The target was the phage head-tail adapter protein from a Chloroflexota bacterium.

Target sequence: MKSGMRLYIKKMIRTYGQSVKRKKRVKHEDNGEVYYTYTDEEPVRGQFSQLTALDQAVNRWGVPVEADYIGTFLPGTEIYEGDLLYIDNAWYEVVNIMYRRTSGEVDYIEVLLRKRK

Starting minibinder sequence: NNKKIQKEIKKLIKKVKKIGGKKVAKKAEKVLKLIAKNESKLKKFARFLSALASGASTDDIADALVDFQKAVGFDSPVGRIAIDLFKVMLNN

Predicted complex (target, then binder):
Amino acid sequence: MKSGMRLYIKKMIRTYGQSVKRKKRVKHEDNGEVYYTYTDEEPVRGQFSQLTALDQAVNRWGVPVEADYIGTFLPGTEIYEGDLLYIDNAWYEVVNIMYRRTSGEVDYIEVLLRKRK
Amino acid sequence: NNKKIQKEIKKLIKKVKKIGGKKVAKKAEKVLKLIAKNESKLKKFARFLSALASGASTDDIADALVDFQKAVGFDSPVGRIAIDLFKVMLNN
Repeated sequence: MKSGMRLYIKKMIRTYGQSVKRKKRVKHEDNGEVYYTYTDEEPVRGQFSQLTALDQAVNRWGVPVEADYIGTFLPGTEIYEGDLLYIDNAWYEVVNIMYRRTSGEVDYIEVLLRKRK
Repeated sequence: NNKKIQKEIKKLIKKVKKIGGKKVAKKAEKVLKLIAKNESKLKKFARFLSALASGASTDDIADALVDFQKAVGFDSPVGRIAIDLFKVMLNN
């Protein structure tokens, strides 16, 4: 076993995680114009928790937090800024990503999610 | 009822303090105060601390932590303190 934290996260996601729909944001550059589209929906598995004001105030991310959920994923999960996740009957945008380490290798991925309209 | 399990937890905190130091003891005492009135949470916390104190496998410790977090909530202040406690113990 490479990391105890990674082992814990694996167990936590298996036990209490859920599969949600994800659309990957795709950047296009045509004639100097930049625009974005989204891929078809594909499942991605993680654990998702609503953020409280206290969680945001203690802020482990060091940024002003305009986020509604935090998502936790195993390393190797394809999830990037701008991607959309369908949680609790609404779409959420990935607005921040952090790669968490305890012993040099990434143990898990944390994302901040903000509700879209 | 809760007094007996709380005394057991205090003994376990002393044992984990020998392994993880004052930071671990402080975090564990904070959890104890926050869950003091709930016997089910106290029992699960005691199992988590016992696994840490006995040098159980990382697999067994992680199972106990997940079980405890189910009772208190993964995004709760108590759940976060428990994760931090686990992280400190892993680094020692």

All structures here were computed, and every effect on binding was inferred from those modelled complexes rather than measured.

The first candidate, V66I+D84R, was predicted to bind better than the starting design. In the binder's fourth helix, Val66 had rested against target Tyr8, Lys11, Thr15 and Tyr16. The longer isoleucine also reached Met12, and its backbone hydrogen-bonded to Tyr16, though binder Asp63 stopped packing against Lys11. Position 84 made no steady contact with either residue, so fuller nonpolar packing at 66 was the likelier explanation. This candidate became the reference, the design on which further mutations were made and against which they were judged.

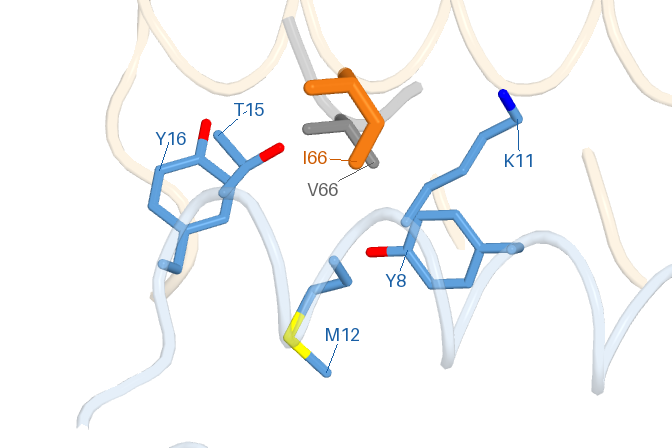
V66I, with the old side chain in gray, the new one in orange, and target Tyr8, Lys11, Met12, Thr15 and Tyr16 in blue. Here and below, any dashes link polar atoms that lie close in one sampled model; the text goes by what most predictions agree on, which may be fewer bonds.

With D75P+A82G, predicted binding worsened. Asp75, in the loop between the binder's fourth and fifth helices, had hydrogen-bonded to target Ser49, which proline could only lean on. Position 82 did not engage the target, but glycine tends to destabilize a helix and may have loosened the fifth. The reference was kept.

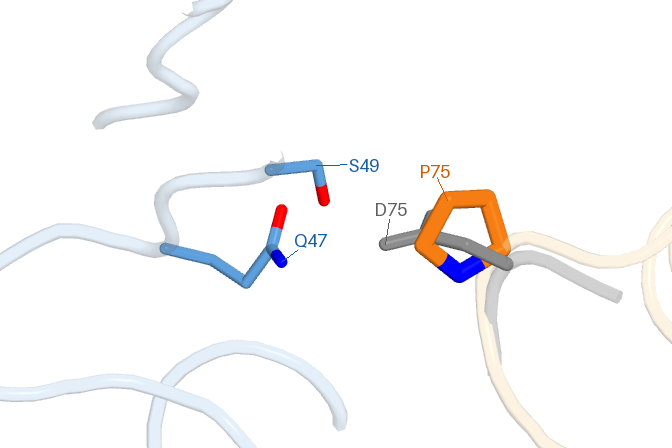
D75P beside target Gln47 and Ser49.

D59N+F86Y+K87Q was also expected to bind worse and was dropped. Neutral Asn59 replaced a salt bridge to target Lys11 with a hydrogen bond and lost touch with Leu7. In the fifth helix, Phe86 had lain against target Gly4 and Tyr8, whereas tyrosine met Gly4 and Met5. Gln87 touched Met5 as the lysine had. Losing the charge pair, the contact between aromatic rings, or both could have accounted for the decline.

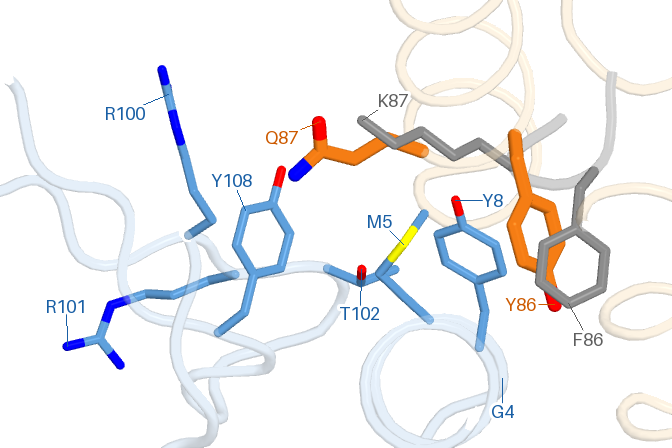
F86Y and K87Q near target Gly4, Met5, Tyr8 and Tyr108.

The candidate D59I+L65I+L90T was predicted to bind far worse and was discarded. It could not be placed reliably on the target, so only the old contacts offered clues. Isoleucine could not reproduce the salt bridge from Asp59 to target Lys11. Binder Leu65 had packed against Tyr8, and Leu90 against Gly4 and Met5. All three replacements branch close to the backbone, which generally suits helices less well than leucine's shape does.

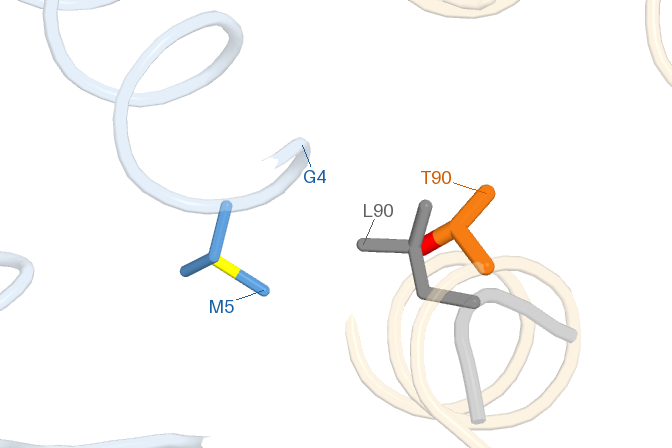
L90T near target Gly4 and Met5, with the variant laid onto the reference's pose.

Much worse binding was likewise predicted for D59S+Q69G+K87E, whose position on the target was uncertain. Serine again removed the charge facing target Lys11. Glycine deleted the Gln69 side chain, which had hydrogen-bonded to target Tyr8 and touched Tyr16, while glutamate reversed the charge of a residue lying against Met5. The three effects could not be separated, and the reference stood.

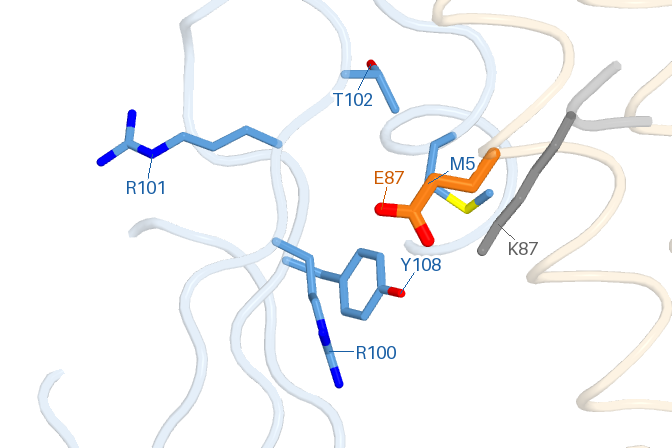
K87E with target Met5, Arg100, Arg101, Thr102 and Tyr108.

Q69N+F74M+D75E gave a far worse prediction, with no dependable bound arrangement, and was set aside. These substitutions looked mild, but Phe74 in the binder's loop had spanned target Met12, Tyr16 and Gln47, and flexible methionine may have been a poor substitute for its flat ring. Shortening Gln69 and lengthening Asp75 could also have disturbed their respective hydrogen bonds to target Tyr8 and Ser49.

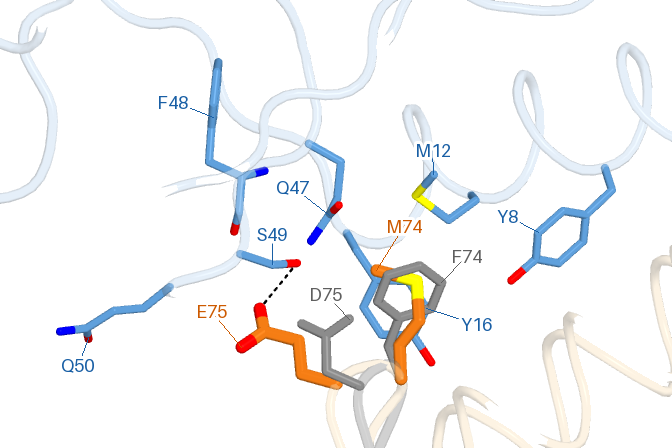
F74M and D75E near target Met12, Tyr16, Gln47 and Ser49.

For L65N+I66Y+K87F, the modelled binding was much worse, and again no trustworthy placement emerged. Binder Leu65 and Ile66 had both packed against target Tyr8. Asparagine put a polar group into that nonpolar contact, and tyrosine may have been too bulky for the space isoleucine filled. Phenylalanine also removed the charge at 87, beside target Met5. None of these mutations was kept.

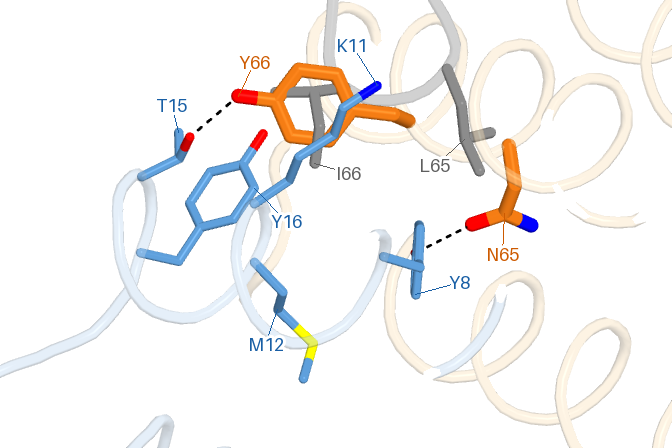
I66Y and L65N with target Tyr8, Lys11, Met12, Thr15 and Tyr16.

K30Q+Q69G+V78Q was predicted to bind better and became the reference. The contacts did not explain the gain. Binder positions 30 and 78 had no lasting contact with the target, and Gly69 gave up the hydrogen bond to Tyr8 and only grazed Tyr16. Evidently the glutamine at 69 was dispensable, which suggested that the trouble with D59S+Q69G+K87E had involved its other mutations.

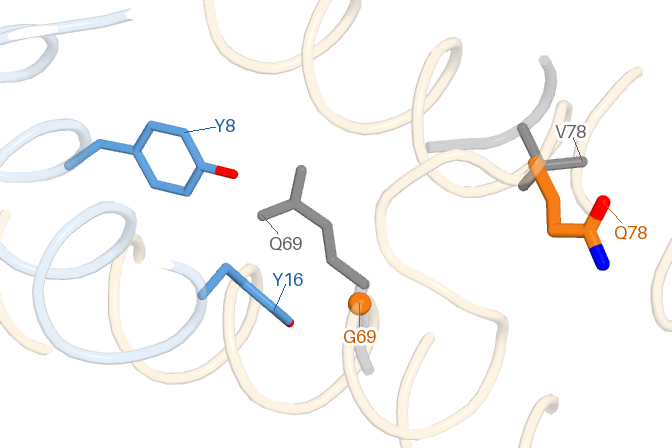
Q69G and V78Q with target Tyr8 and Tyr16.

Predicted binding improved again with K27L+D75P+K87E, and all three mutations were carried forward. Lys87 had simply touched target Met5. Glutamate kept that contact, formed a salt bridge with Arg60, and packed against and hydrogen-bonded to Tyr108. Nearby, binder Arg80 gained contact with target Ile70 and a salt bridge to Glu110, and binder Arg84 settled against Arg60. Pro75 traded a hydrogen bond to target Ser49 for packing, while position 27 stayed off the interface.

The new interactions of Glu87 were the most plausible source of the gain. Both K87E and D75P had previously appeared in poorer candidates, a reminder that a combination's result does not pass judgment on each member.

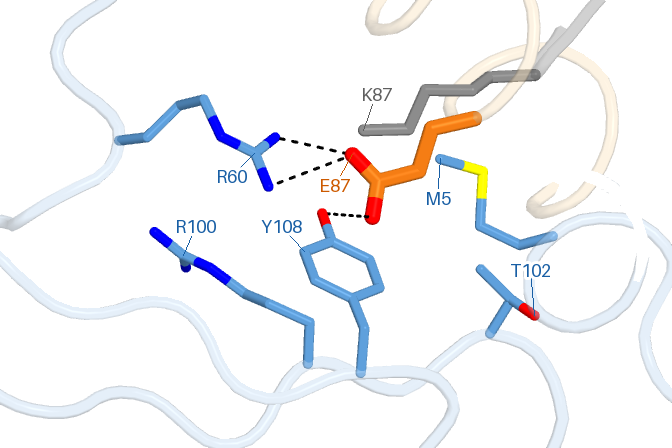
K87E among target Met5, Arg60, Arg100, Thr102 and Tyr108.

K70S+A82G+N92Q was computed to bind far worse and was rejected. Binder Lys70 had laid its long side chain against target Tyr16 while hydrogen-bonding to it through the backbone. Serine kept that bond and added its own, but lost the packing, and binder Thr58 also parted from target Leu7. Positions 82 and 92 made no steady contacts. Covering the tyrosine ring may have mattered more than an extra hydrogen bond, although Gly82 could also have weakened its helix.

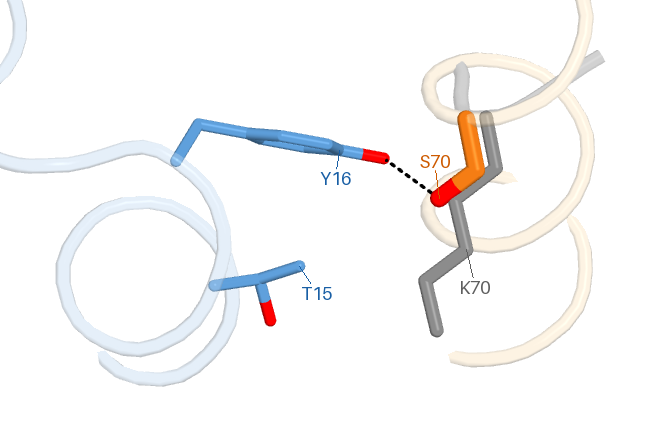
K70S next to target Thr15 and Tyr16.

T58I+P77E+R84D left predicted binding about the same, so the reference did not change. Asp84 turned a close approach of like charges into a salt bridge with target Arg60, and Glu77 touched target Leu54 as proline had. However, Ile58 kept only Gly4 of the threonine's target partners, losing Leu7, and binder Arg80 let go of Ile70 and Glu110. The gains and losses may have cancelled.

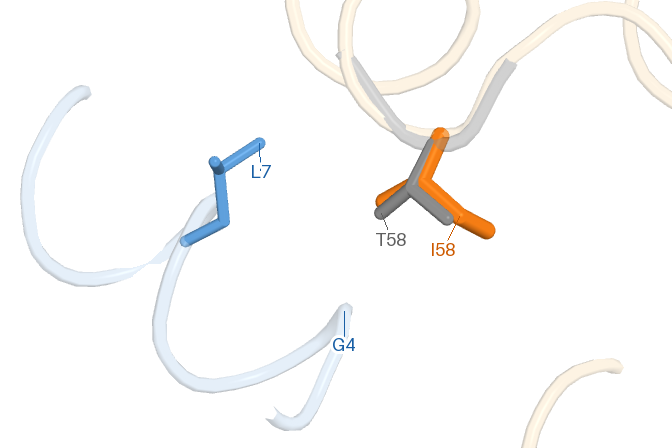
T58I beside target Gly4 and Leu7.

The candidate T58D+D59E+I83Q was predicted to bind better and took over as the reference. The longer Glu59 preserved the salt bridge to target Lys11 and reached Leu7, which position 58 no longer touched once it was aspartate. Gln83 packed against target Tyr8 as isoleucine had and added a hydrogen bond, the kind of interaction lost earlier with Gln69. These additions may have outweighed binder Arg80's loss of target Ile70 and Glu110.

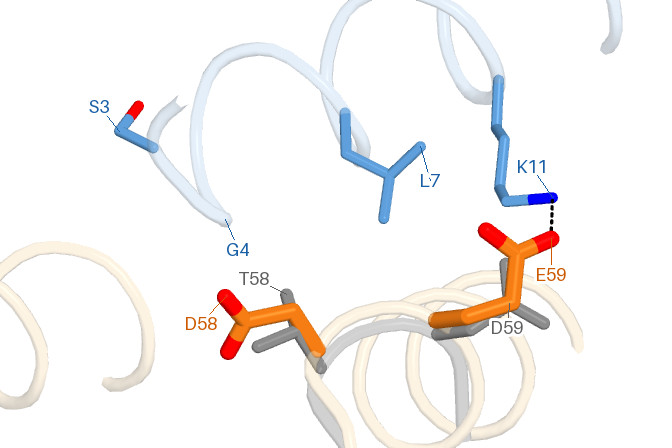
T58D and D59E with target Ser3, Gly4, Leu7 and Lys11.

D58E+E87R made the prediction worse and was not retained. Glu58 merely added target Ser3 to the existing contact with Gly4. Arg87 still touched Met5 and hydrogen-bonded to Tyr108, but it lost the packing on that ring and the salt bridge to Arg60, and it brought a positive charge close to target Arg100. This fitted a preference for an acidic residue facing the target's arginines.

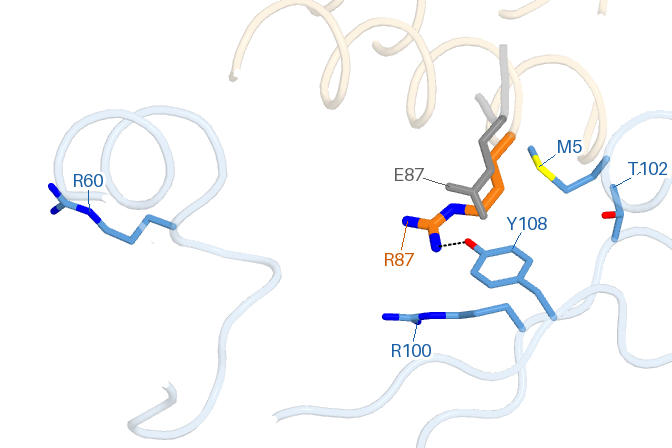
E87R among target Met5, Arg60, Arg100, Thr102 and Tyr108.

A large drop in predicted binding followed K70S+A82G+Q83I, and the reference stayed. Ser70 again exchanged packing on target Tyr16 for a hydrogen bond, with Gly82 still out of contact. Ile83 gained target Met5 but could not hydrogen-bond to Tyr8, and binder Glu87 stopped packing against Tyr108. Renewed contacts from binder Pro77 to Leu54, and from Arg80 to Ile70 and Glu110, apparently did not compensate.

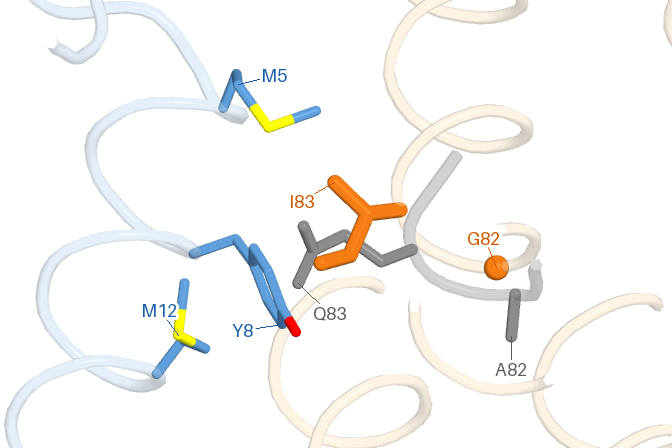
Q83I and A82G with target Met5, Tyr8 and Met12.

L34V+K70S+R80S was predicted to bind far worse as well and was discarded. Binder Arg80 had been touching target Ser49 and forming a salt bridge with Asp55, and serine reached neither. Binder Arg84 lost its packing against Arg60, while position 34, in the second helix, lay away from the target. Ser70 once more left Tyr16 without the lysine's cover, this time in a candidate without A82G, which strengthened the suspicion against K70S.

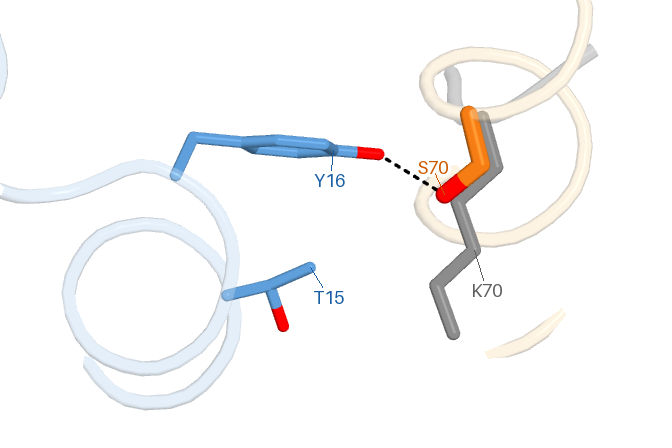
K70S beside target Thr15 and Tyr16.

With K70S+Q83I+L90V, the binder was expected to bind worse, and the reference held. As before, Ser70 lost the packing against target Tyr16 and Ile83 lost the hydrogen bond to Tyr8. The shorter Val90 retained target Met5 and Thr102 but no longer reached Gly4, while binder Pro77 regained Leu54. Every candidate containing K70S had scored below its reference in predicted binding, though the mutation was never tested alone.

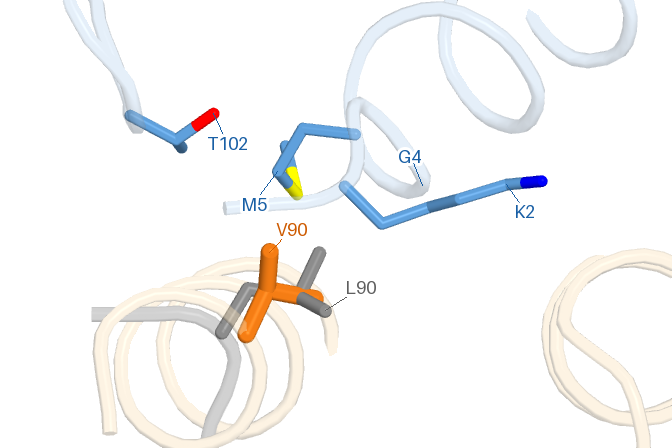
L90V near target Lys2, Gly4, Met5 and Thr102.

D58W+L90N made no appreciable difference to predicted binding and was not adopted. Despite its size, Trp58 touched only target Gly4, just as aspartate had. Asn90 kept the packing against Gly4 and Met5 and hydrogen-bonded to their backbones. Both it and binder Asn91 now met target Thr102 through hydrogen bonds instead of packing. A polar residue thus seemed acceptable at 90 when its amide found partners.

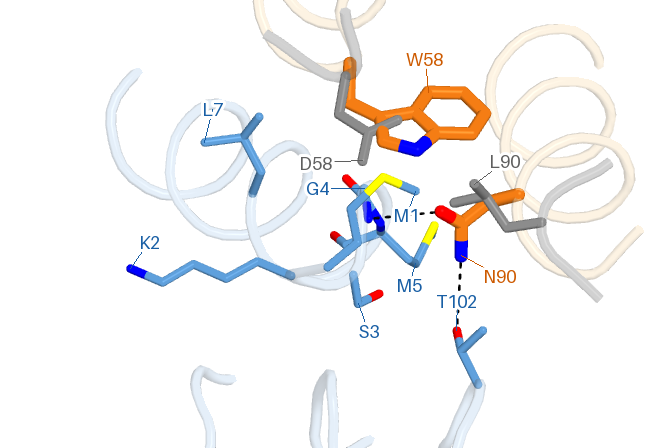
L90N and D58W with target Gly4, Met5, Leu7 and Thr102.

Predicted binding was essentially unchanged by R80S+V88A, and the reference remained. Ser80 abandoned target Ser49 and the salt bridge to Asp55, while position 88 had no steady target contact before or after. The Arg80 salt bridge therefore seemed to contribute little, pointing to K70S or L34V as the main problem in L34V+K70S+R80S.

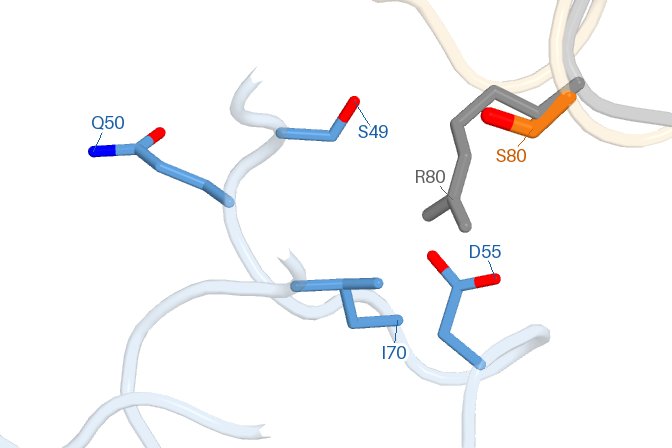
R80S near target Ser49, Gln50, Asp55 and Ile70.

The best design overall was the reference established by T58D+D59E+I83Q. It carried K27L+K30Q+T58D+D59E+V66I+Q69G+D75P+V78Q+I83Q+D84R+K87E, had a confidently modelled interface, and was predicted to bind far better than the starting design.

Final sequence: NNKKIQKEIKKLIKKVKKIGGKKVAKLAEQVLKLIAKNESKLKKFARFLSALASGASDEDIADALIDFGKAVGFPSPQGRIAQRLFEVMLNN

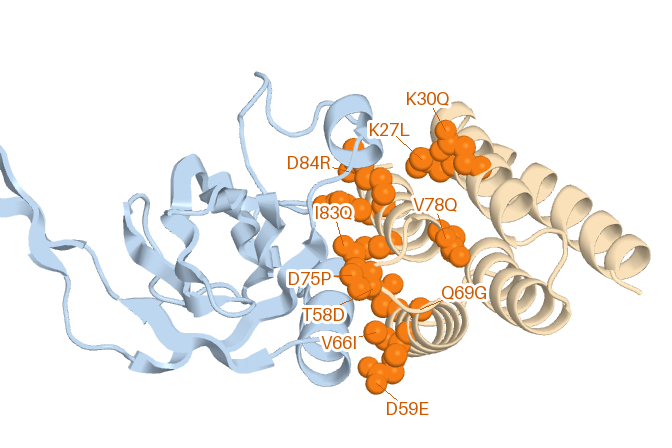
The final complex, with the target in pale blue, the binder in pale orange, and side chains that differ from the start as orange spheres.

Taken together, the predictions favored a binder that covered the target's helical stretch from Gly4 to Tyr16 with well-fitted, largely nonpolar side chains. Binder Ala62, Leu65, Ile66 and Phe86 gathered around target Tyr8, and Gln83 contributed both packing and a hydrogen bond there. Toward the other end of the patch, they favored the ring of Phe74 against target Met12, Tyr16 and Gln47, and the long side chain of Lys70 against Tyr16.

Around this core, the predictions favored acidic residues facing the target's positive charges: Glu59, supported by Asp63, at Lys11, and Glu87 at Arg60 and Tyr108. Position 90 accepted leucine or a hydrogen-bonding asparagine against target Gly4, Met5 and Thr102. Positions 58, 69, 80 and 84 appeared more forgiving.

The changes to avoid, by these predictions, were removing the negative charge at 59, returning a positive charge to 87, shortening Lys70 to serine, and putting glycine at 82. Candidates that replaced Leu65, Phe74 or Phe86, put tyrosine at 66, or placed threonine or valine at 90 also fared worse. Because every candidate combined mutations, these preferences remained inferences, best supported where the same pattern recurred with different partners.